Changing an antibody Fv against a Mutator family transposase

The target is a Mutator family transposase from Methylobacterium durans, possibly a single domain of it: MTPATRCSRTIEHLSALTTSDVAHRVVQALDELEDAYPDRSDRVIAMEDVLQTFVRSRAGKERKAPFARFVYVTINRRLSVVR

The starting Fv, with heavy (HC) and light (LC) chains each numbered sequentially, is: VH: DVQLQESGPSLVKPSQTLSLTCSVTGDSITNDEWSWIRKFPGNRLEYMGFVRLSGKITYNPSLKSRISITRDTSKNQYYLDLNSVTTEDTATYYCANRDLTYWGQGTLVTVSA VL: DIVLTQSPATLSVTPGNSVSLSCRASQSVSQFLHWYQQKSHESPRLLIKYASTLESGIPSRFSGSGSGTDFTLSINSVETEDFGMYFCQQDQTSPYTFGGGTKLEIK

Modelled complex:
């Protein structure tokens, strides 16, 4: 299982939780994704793959839900720095 | 406009800790990643490390045991601590964002007995 | 660590002439190679990002080319304000590294 797939599965799992630490755990999953791809060109591809997987997911289609908004803002901010 | 300004001592004795502050104005430091760069005598530049959006740090491995970069989002500042300095750490120190589009003025730090 | 080798170390030029500065990487940096100018007593200034993209506010006489390991900064019709140090920098692979620099000086 690739680090991008692992990250996407973690985010999907977190979408079903109601705990107050979900935001921290999303950030941690994205940090682990970036750590798995030390080369910038690979990191861009992996983060774009995670974003596209989330766009197509059930949780990502709920665009106005607080969880989806947080994930979109967080991923897009990281992409804006790395691209 | 984003502006960066280094502050701290200009002279540090060997074996001590070099501590610098970068003050950022014009944007929140949570909106970018922030780095320390140094320029040695003889025009050699070294990328020392940067603080990530999450607050986690990436260090140059050559400095790993001696370097700490931290931030204080409430003061819009980030910091460099370099431990156990020698005269070889004499350099001009710059703060900058990660992509090096914004730079501070630089501050010369001399390590001398 | 990725070593960036800049050549020549010093380039003497008469204003009005064009020059090219070389940066070669010890392994591929893809397009993540950037060019900086540093004049005496100033901070570095970004000129070219991603090998070939001109930074906003930089004169069009500057251009960059290359990808992978072989990169060139070109200055068309050098002006007196262009004299100083030029560095390439890669941020493809940590630790991020700079070239040793090329000094552009008046002939």
């Amino acid at each position: 299982m690739t680090p991008a797939t692992r990250c996407s599965r973690t985010i999907e799992h977190l979408s079903a939780l109601t705990t107050s630490d979900v935001a921290h755990r999303v950030v941690q999953a994205l940090d682990e994704l970036e750590d798995a791809y030390p080369d910038r060109s690979d990191r861009v591809i992996a983060m774009e793959d995670v974003l596209q997987t989330f766009v197509r997911s059930r949780a990502g289609k709920e665009r106005k839900a607080p969880f989806a908004r947080f994930v979109y803002v967080t991923i897009n901010r990281r992409l804006s720095v790395v691209r | 406009d984003v502006q960066l300004q280094e502050s701290g001592p200009s002279l540090v004795k060997p074996s001590q800790t070099l501590s610098l502050t970068c003050s950022v104005t014009g944007d929140s430091i949570t909106n970018d990643e922030w780095s320390w760069i140094r320029k040695f005598p003889g025009n050699r530049l070294e990328y020392m490390g940067f603080v990530r959006l999450s607050g986690k740090i990436t260090y140059n491995p050559s400095l790993k045991s001696r370097i700490s970069i931290t931030r204080d989002t409430s003061k819009n500042q980030y910091y460099l601590d370099l431990n156990s300095v020698t005269t070889e750490d004499t350099a001009t120190y710059y703060c900058a964002n990660r992509d090096l589009t914004y730079w501070g003025q630089g501050t010369l730090v001399t390590v001398s007995a | 660590d990725i070593v960036l080798t800049q050549s020549p170390a010093t380039l003497s030029v008469t204003p009005g002439n064009s020059v090219s500065l070389s940066c070669r990487a010890s392994q591929s940096v893809s397009q993540f190679l950037h060019w900086y100018q540093q004049k005496s007593h100033e901070s570095p200034r970004l000129l070219i990002k991603y090998a070939s993209t001109l930074e906003s506010g930089i004169p069009s006489r500057f251009s960059g080319s290359g990808s992978g390991t072989d990169f060139t900064l070109s200055i068309n019709s050098v002006e007196t304000e262009d004299f100083g140090m030029y560095f390439c920098q890669q941020d493809q692979t940590s630790p991020y590294t700079f070239g040793g620099g090329t000094k552009l000086e008046i002939k």

All structures and binding effects here are predicted by computation, and none has been measured.

The first candidate is HC L53→F in CDR-H2, where leucine rests against target R77, R78 and V81. The change is predicted to be advantageous and gives the new working design. Phenylalanine keeps the two arginine contacts, and HC R98 gains a salt bridge to target E34. A flat ring may suit these long side chains better than a branched leucine.

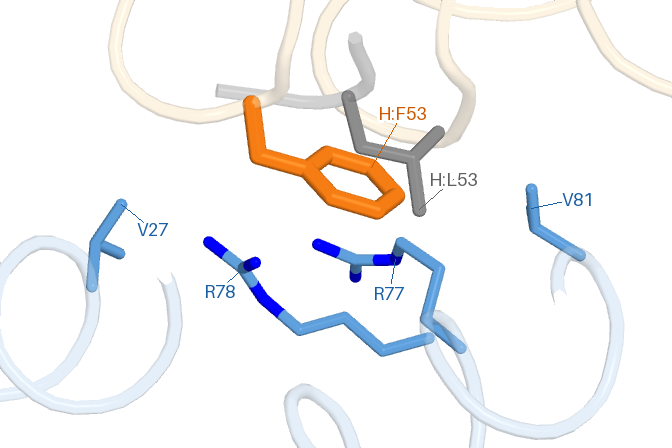
HC L53→F with the old side chain gray, the new one orange, and target V27, R77, R78 and V81 blue. These views use one predicted model apiece and draw its polar contacts as dashes; the text goes by what most predictions agree on, which may be fewer bonds.

LC Q92→N shortens a CDR-L3 glutamine that hydrogen-bonds to target R40 and S41. It is far inferior by the score. Only the backbone-to-backbone bond with R40 survives, which suggests that the lost bonds matter.

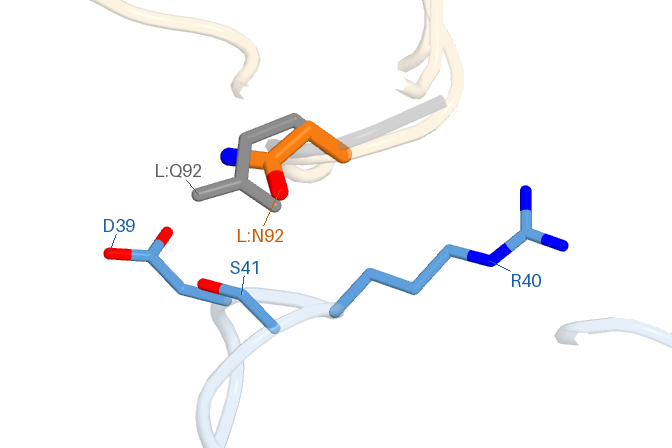
LC Q92→N beside target D39, R40 and S41.

LC Y96→R replaces a CDR-L3 tyrosine that only grazes target R43. This is predicted to be damaging. The arginine finds no lasting partner, and a positive charge near R43 may be unwelcome.

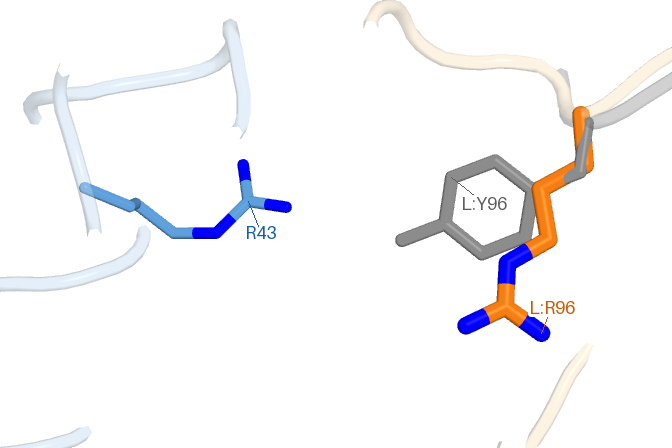
LC Y96→R with target R43.

HC F53→L/LC Q92→E removes the ring beside target R77 and R78 and puts an acid in place of the glutamine bonded to target R40 and S41. The pair is predicted to be very damaging. Leucine reaches only R78, while glutamate still bonds to R40 and S41 but sits near target D39. Reduced packing and charge repulsion could both contribute.

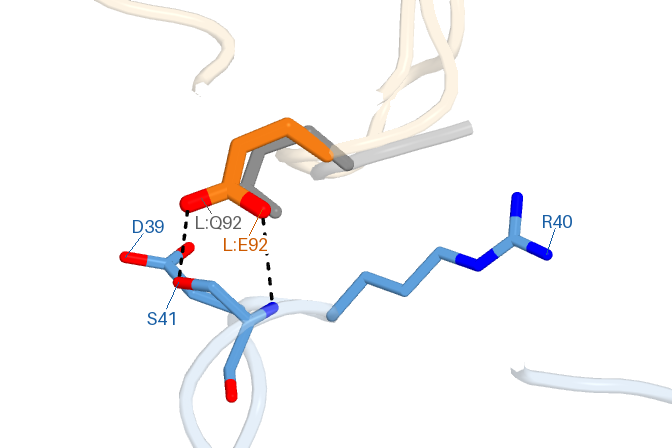
LC Q92→E near target D39, R40 and S41.

LC Q31→K/LC Y50→L changes a CDR-L1 residue with no stable target contact and a CDR-L2 tyrosine that hydrogen-bonds to target R40 and the R83 backbone. Superior by the score, it becomes the working design. Lysine makes no steady contact either, leucine lies against R83 without those bonds, and HC F53 now reaches target V81. The tyrosine's bonds seem dispensable, though neither change can be credited alone.

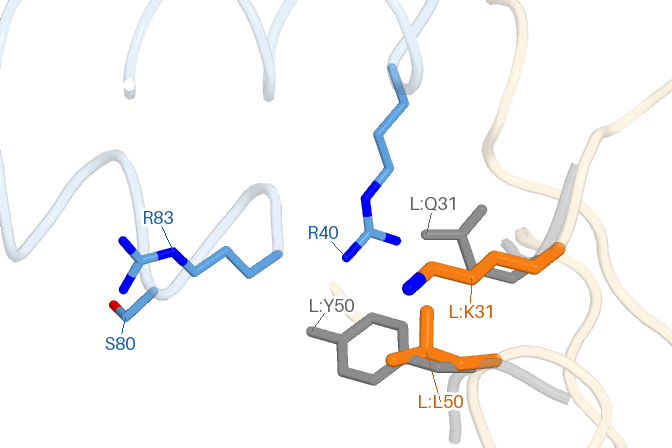
LC Q31→K/LC Y50→L with target R40, S80 and R83.

LC F32→L/LC T93→A alters the CDR-L1 ring covering target R40 and S41 and the CDR-L3 threonine that hydrogen-bonds to target D39. By the score, this is greatly inferior. Leucine keeps both contacts, but alanine loses the D39 bond, and HC F53 loses target R77 and V81. The missing hydroxyl or the smaller LC 32 side chain may unsettle the wider interface.

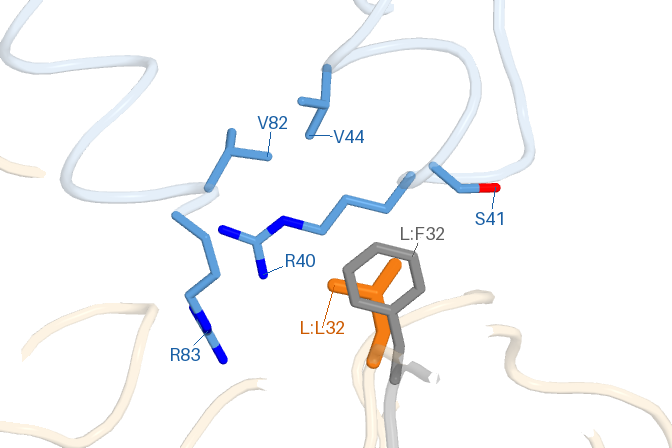
LC F32→L among target R40, S41, V44, V82 and R83.

LC F32→Y adds a hydroxyl to that same ring over target R40 and S41. It is predicted to be tolerated, with no clear gain, and is not kept. Tyrosine makes the same contacts, so there appears to be room for the hydroxyl but little use for it.

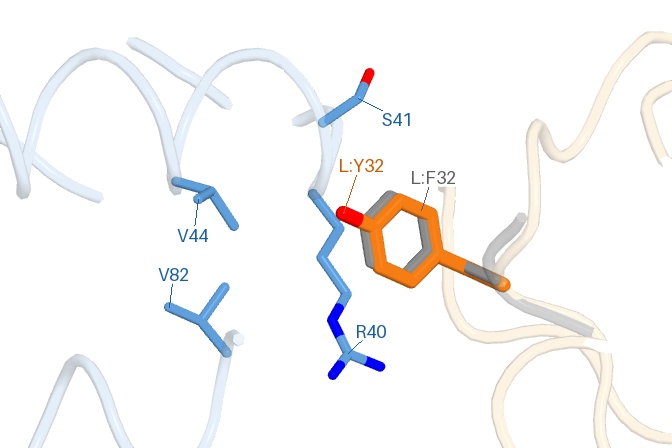
LC F32→Y with target R40, S41, V44 and V82.

HC D32→Y/HC T58→E replaces a CDR-H1 aspartate that brushes target V81 and a CDR-H2 threonine with no regular partner. The combination is predicted to be advantageous, and both changes join the working design. Tyrosine has no steady contact, and glutamate lies near the like-charged target D35, so their own contacts do not explain the gain. It may be indirect, since HC R52 acquires a salt bridge to target E34.

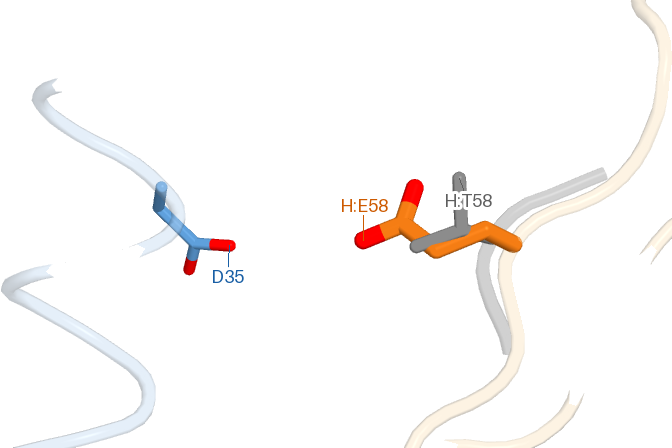
HC T58→E beside target D35.

HC F53→M/LC F32→L removes two rings, one against target R77, R78 and V81 and the other against target R40 and S41. The result is far inferior by the score. Methionine holds only R77 and leucine only R40. Thinner packing is the likely cause, at either site or both.

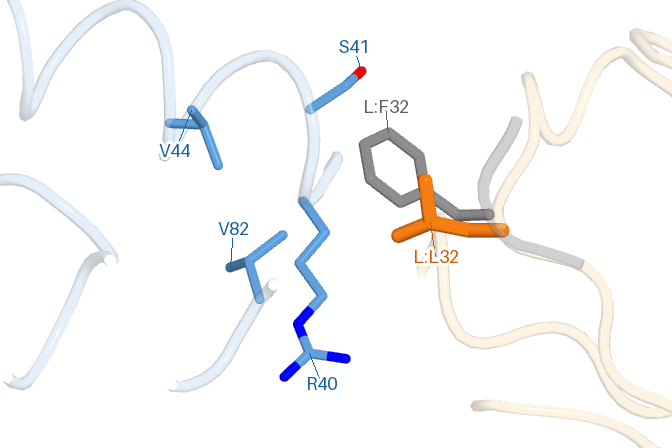
LC F32→L with target R40, S41, V44 and V82.

LC Q92→L puts a nonpolar side chain where glutamine bonds to target R40 and S41. This is predicted to be severely damaging. The complex cannot be modelled reliably, so its contacts are unknown, but a side chain unable to hydrogen-bond is a plausible cause.

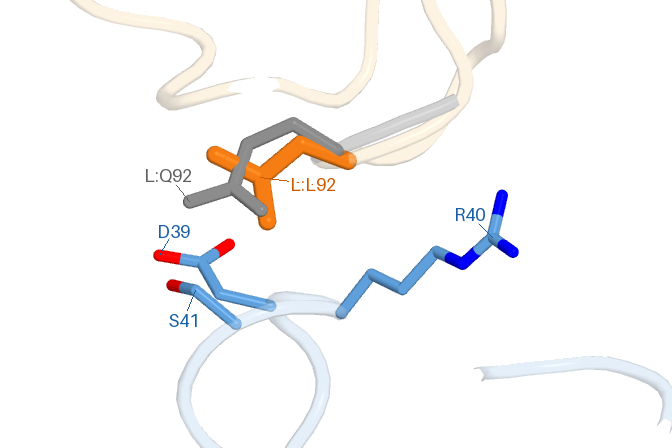
LC Q92→L laid onto the working design's pose, with target D39, R40 and S41.

LC Q92→N comes up again on the updated working design, whose glutamine still bonds to target R40 and S41. This time it is predicted to be tolerated, though it is not adopted. Asparagine now keeps the S41 bonds as well as the backbone pairing with R40. That may explain the difference from the earlier attempt, and it shows how a change can depend on the rest of the design.

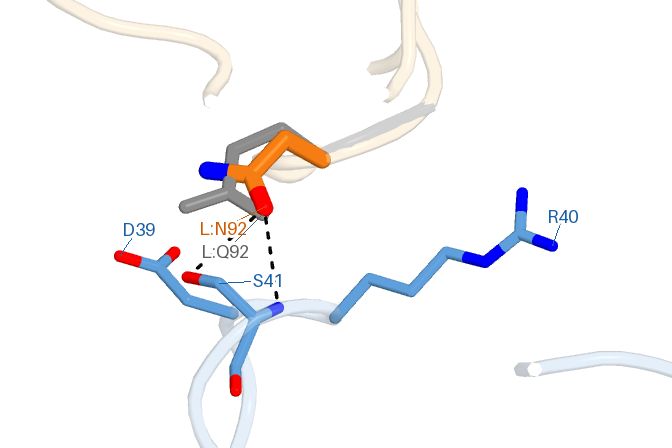
LC Q92→N with target D39, R40 and S41.

HC F53→L/HC S54→A changes the ring on target R77, R78 and V81 and the neighbouring serine, which hydrogen-bonds to target D31. It is much inferior by the score. Leucine touches only R78, while alanine lies against target Q28 and D31 and bonds to D31 through its backbone. Loss of the ring probably contributes, given the first candidate, but the serine change is not isolated.

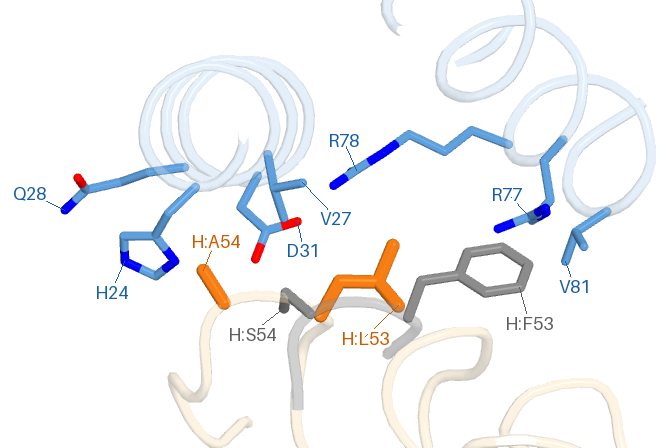
HC F53→L/HC S54→A with target Q28, D31, R77, R78 and V81.

LC F32→M/LC T93→S revisits the ring on target R40 and S41 and the threonine bonded to target D39. The score is about level, and the working design stays. Methionine preserves the packing and serine the hydrogen bond, so apparently neither the ring nor threonine's methyl group is essential.

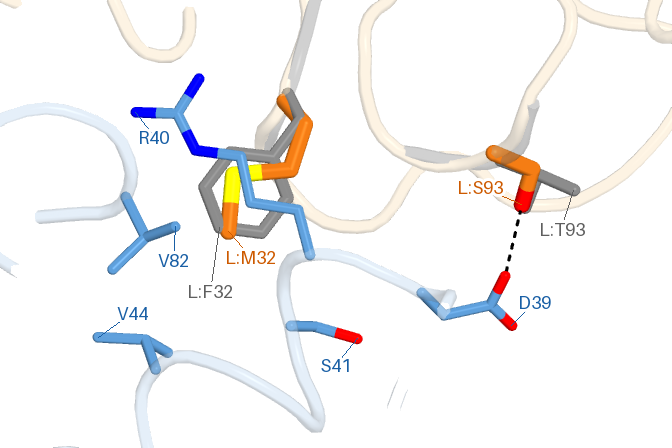
LC F32→M/LC T93→S with target D39, R40, S41, V44 and V82.

HC R52→T replaces the CDR-H2 arginine that forms salt bridges with target D31, E34 and D35. The change is predicted to be damaging. Threonine makes no lasting contact, presumably because it has neither the reach nor the charge for this acidic patch.

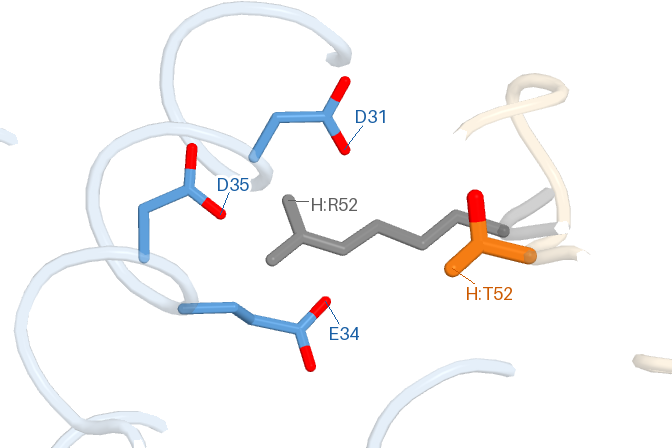
HC R52→T facing target D31, E34 and D35.

HC R52→K/LC Y96→D changes that bridging arginine together with the tyrosine at the edge of target R43. This candidate is inferior by the score. Lysine touches target D31 but forms a salt bridge only with D35, and aspartate has no stable partner. A single amine probably cannot span the acids as arginine's broad guanidinium does, although the LC change may also cost something.

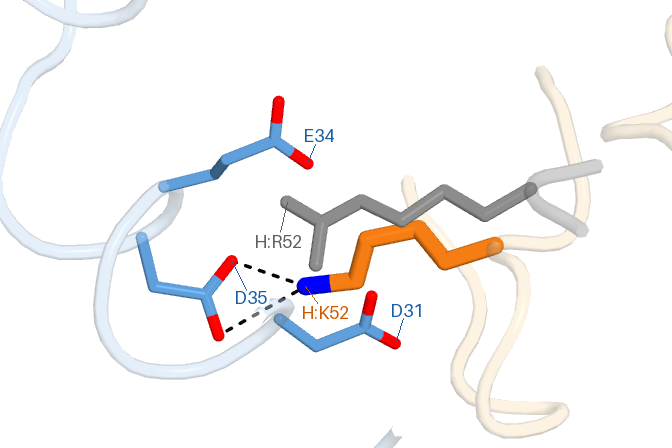
HC R52→K with target D31, E34 and D35.

LC T93→N/LC Y96→L replaces the threonine bonded to target D39 and the tyrosine skimming target R43. Together they are predicted to be strongly damaging. Asparagine keeps the D39 bond and leucine has no steady contact, so local contacts explain little. Elsewhere, HC R52 loses its packing against target E34 and HC F53 loses target V81, hinting at a shift in the fit.

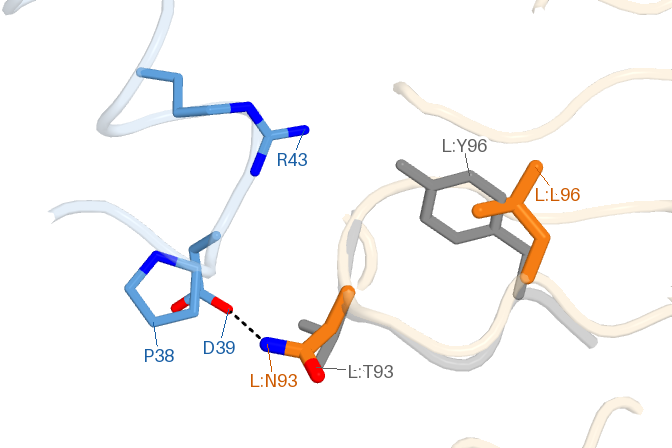
LC T93→N/LC Y96→L near target P38, D39 and R43.

The best design overall carries HC D32→Y/HC L53→F/HC T58→E/LC Q31→K/LC Y50→L. It is far superior to the start by the score, and its interface is modelled with confidence.

Its sequence is: VH: DVQLQESGPSLVKPSQTLSLTCSVTGDSITNYEWSWIRKFPGNRLEYMGFVRFSGKIEYNPSLKSRISITRDTSKNQYYLDLNSVTTEDTATYYCANRDLTYWGQGTLVTVSA VL: DIVLTQSPATLSVTPGNSVSLSCRASQSVSKFLHWYQQKSHESPRLLIKLASTLESGIPSRFSGSGSGTDFTLSINSVETEDFGMYFCQQDQTSPYTFGGGTKLEIK

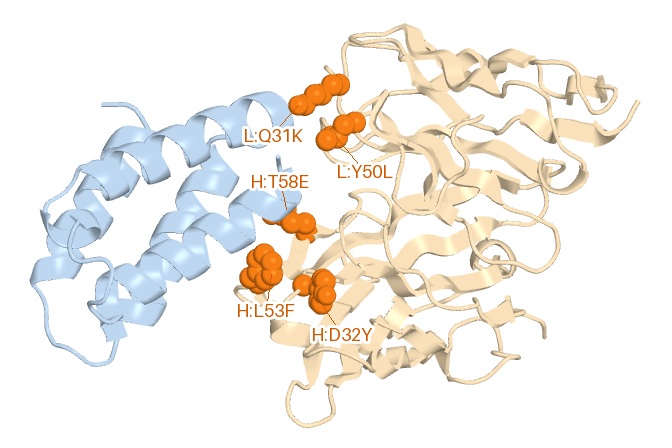
The final complex, with the target pale blue, the binder pale orange and side chains that differ from the start as orange spheres.

For this target, the predictions favor a binder that serves three patches. The acidic helix face of D31, E34 and D35 is best met by arginine at HC 52, alongside a hydrogen bond from HC S54 and a salt bridge from HC K56. Target R77, R78 and V81 favor a phenylalanine ring at HC 53. Target D39, R40 and S41 are held by a salt bridge from LC D91, an amide at LC 92 (most dependably glutamine), a small hydroxyl side chain at LC 93, and phenylalanine, tyrosine or methionine at LC 32.

The predictions argue against a short neutral residue at HC 52 and against leucine at HC 53 or LC 92. Leucine at LC 32 and glutamate at LC 92 are also suspect, though each appears only with other changes. LC Y96 is worth keeping despite its slight contact, since every candidate that replaces it is inferior by the score.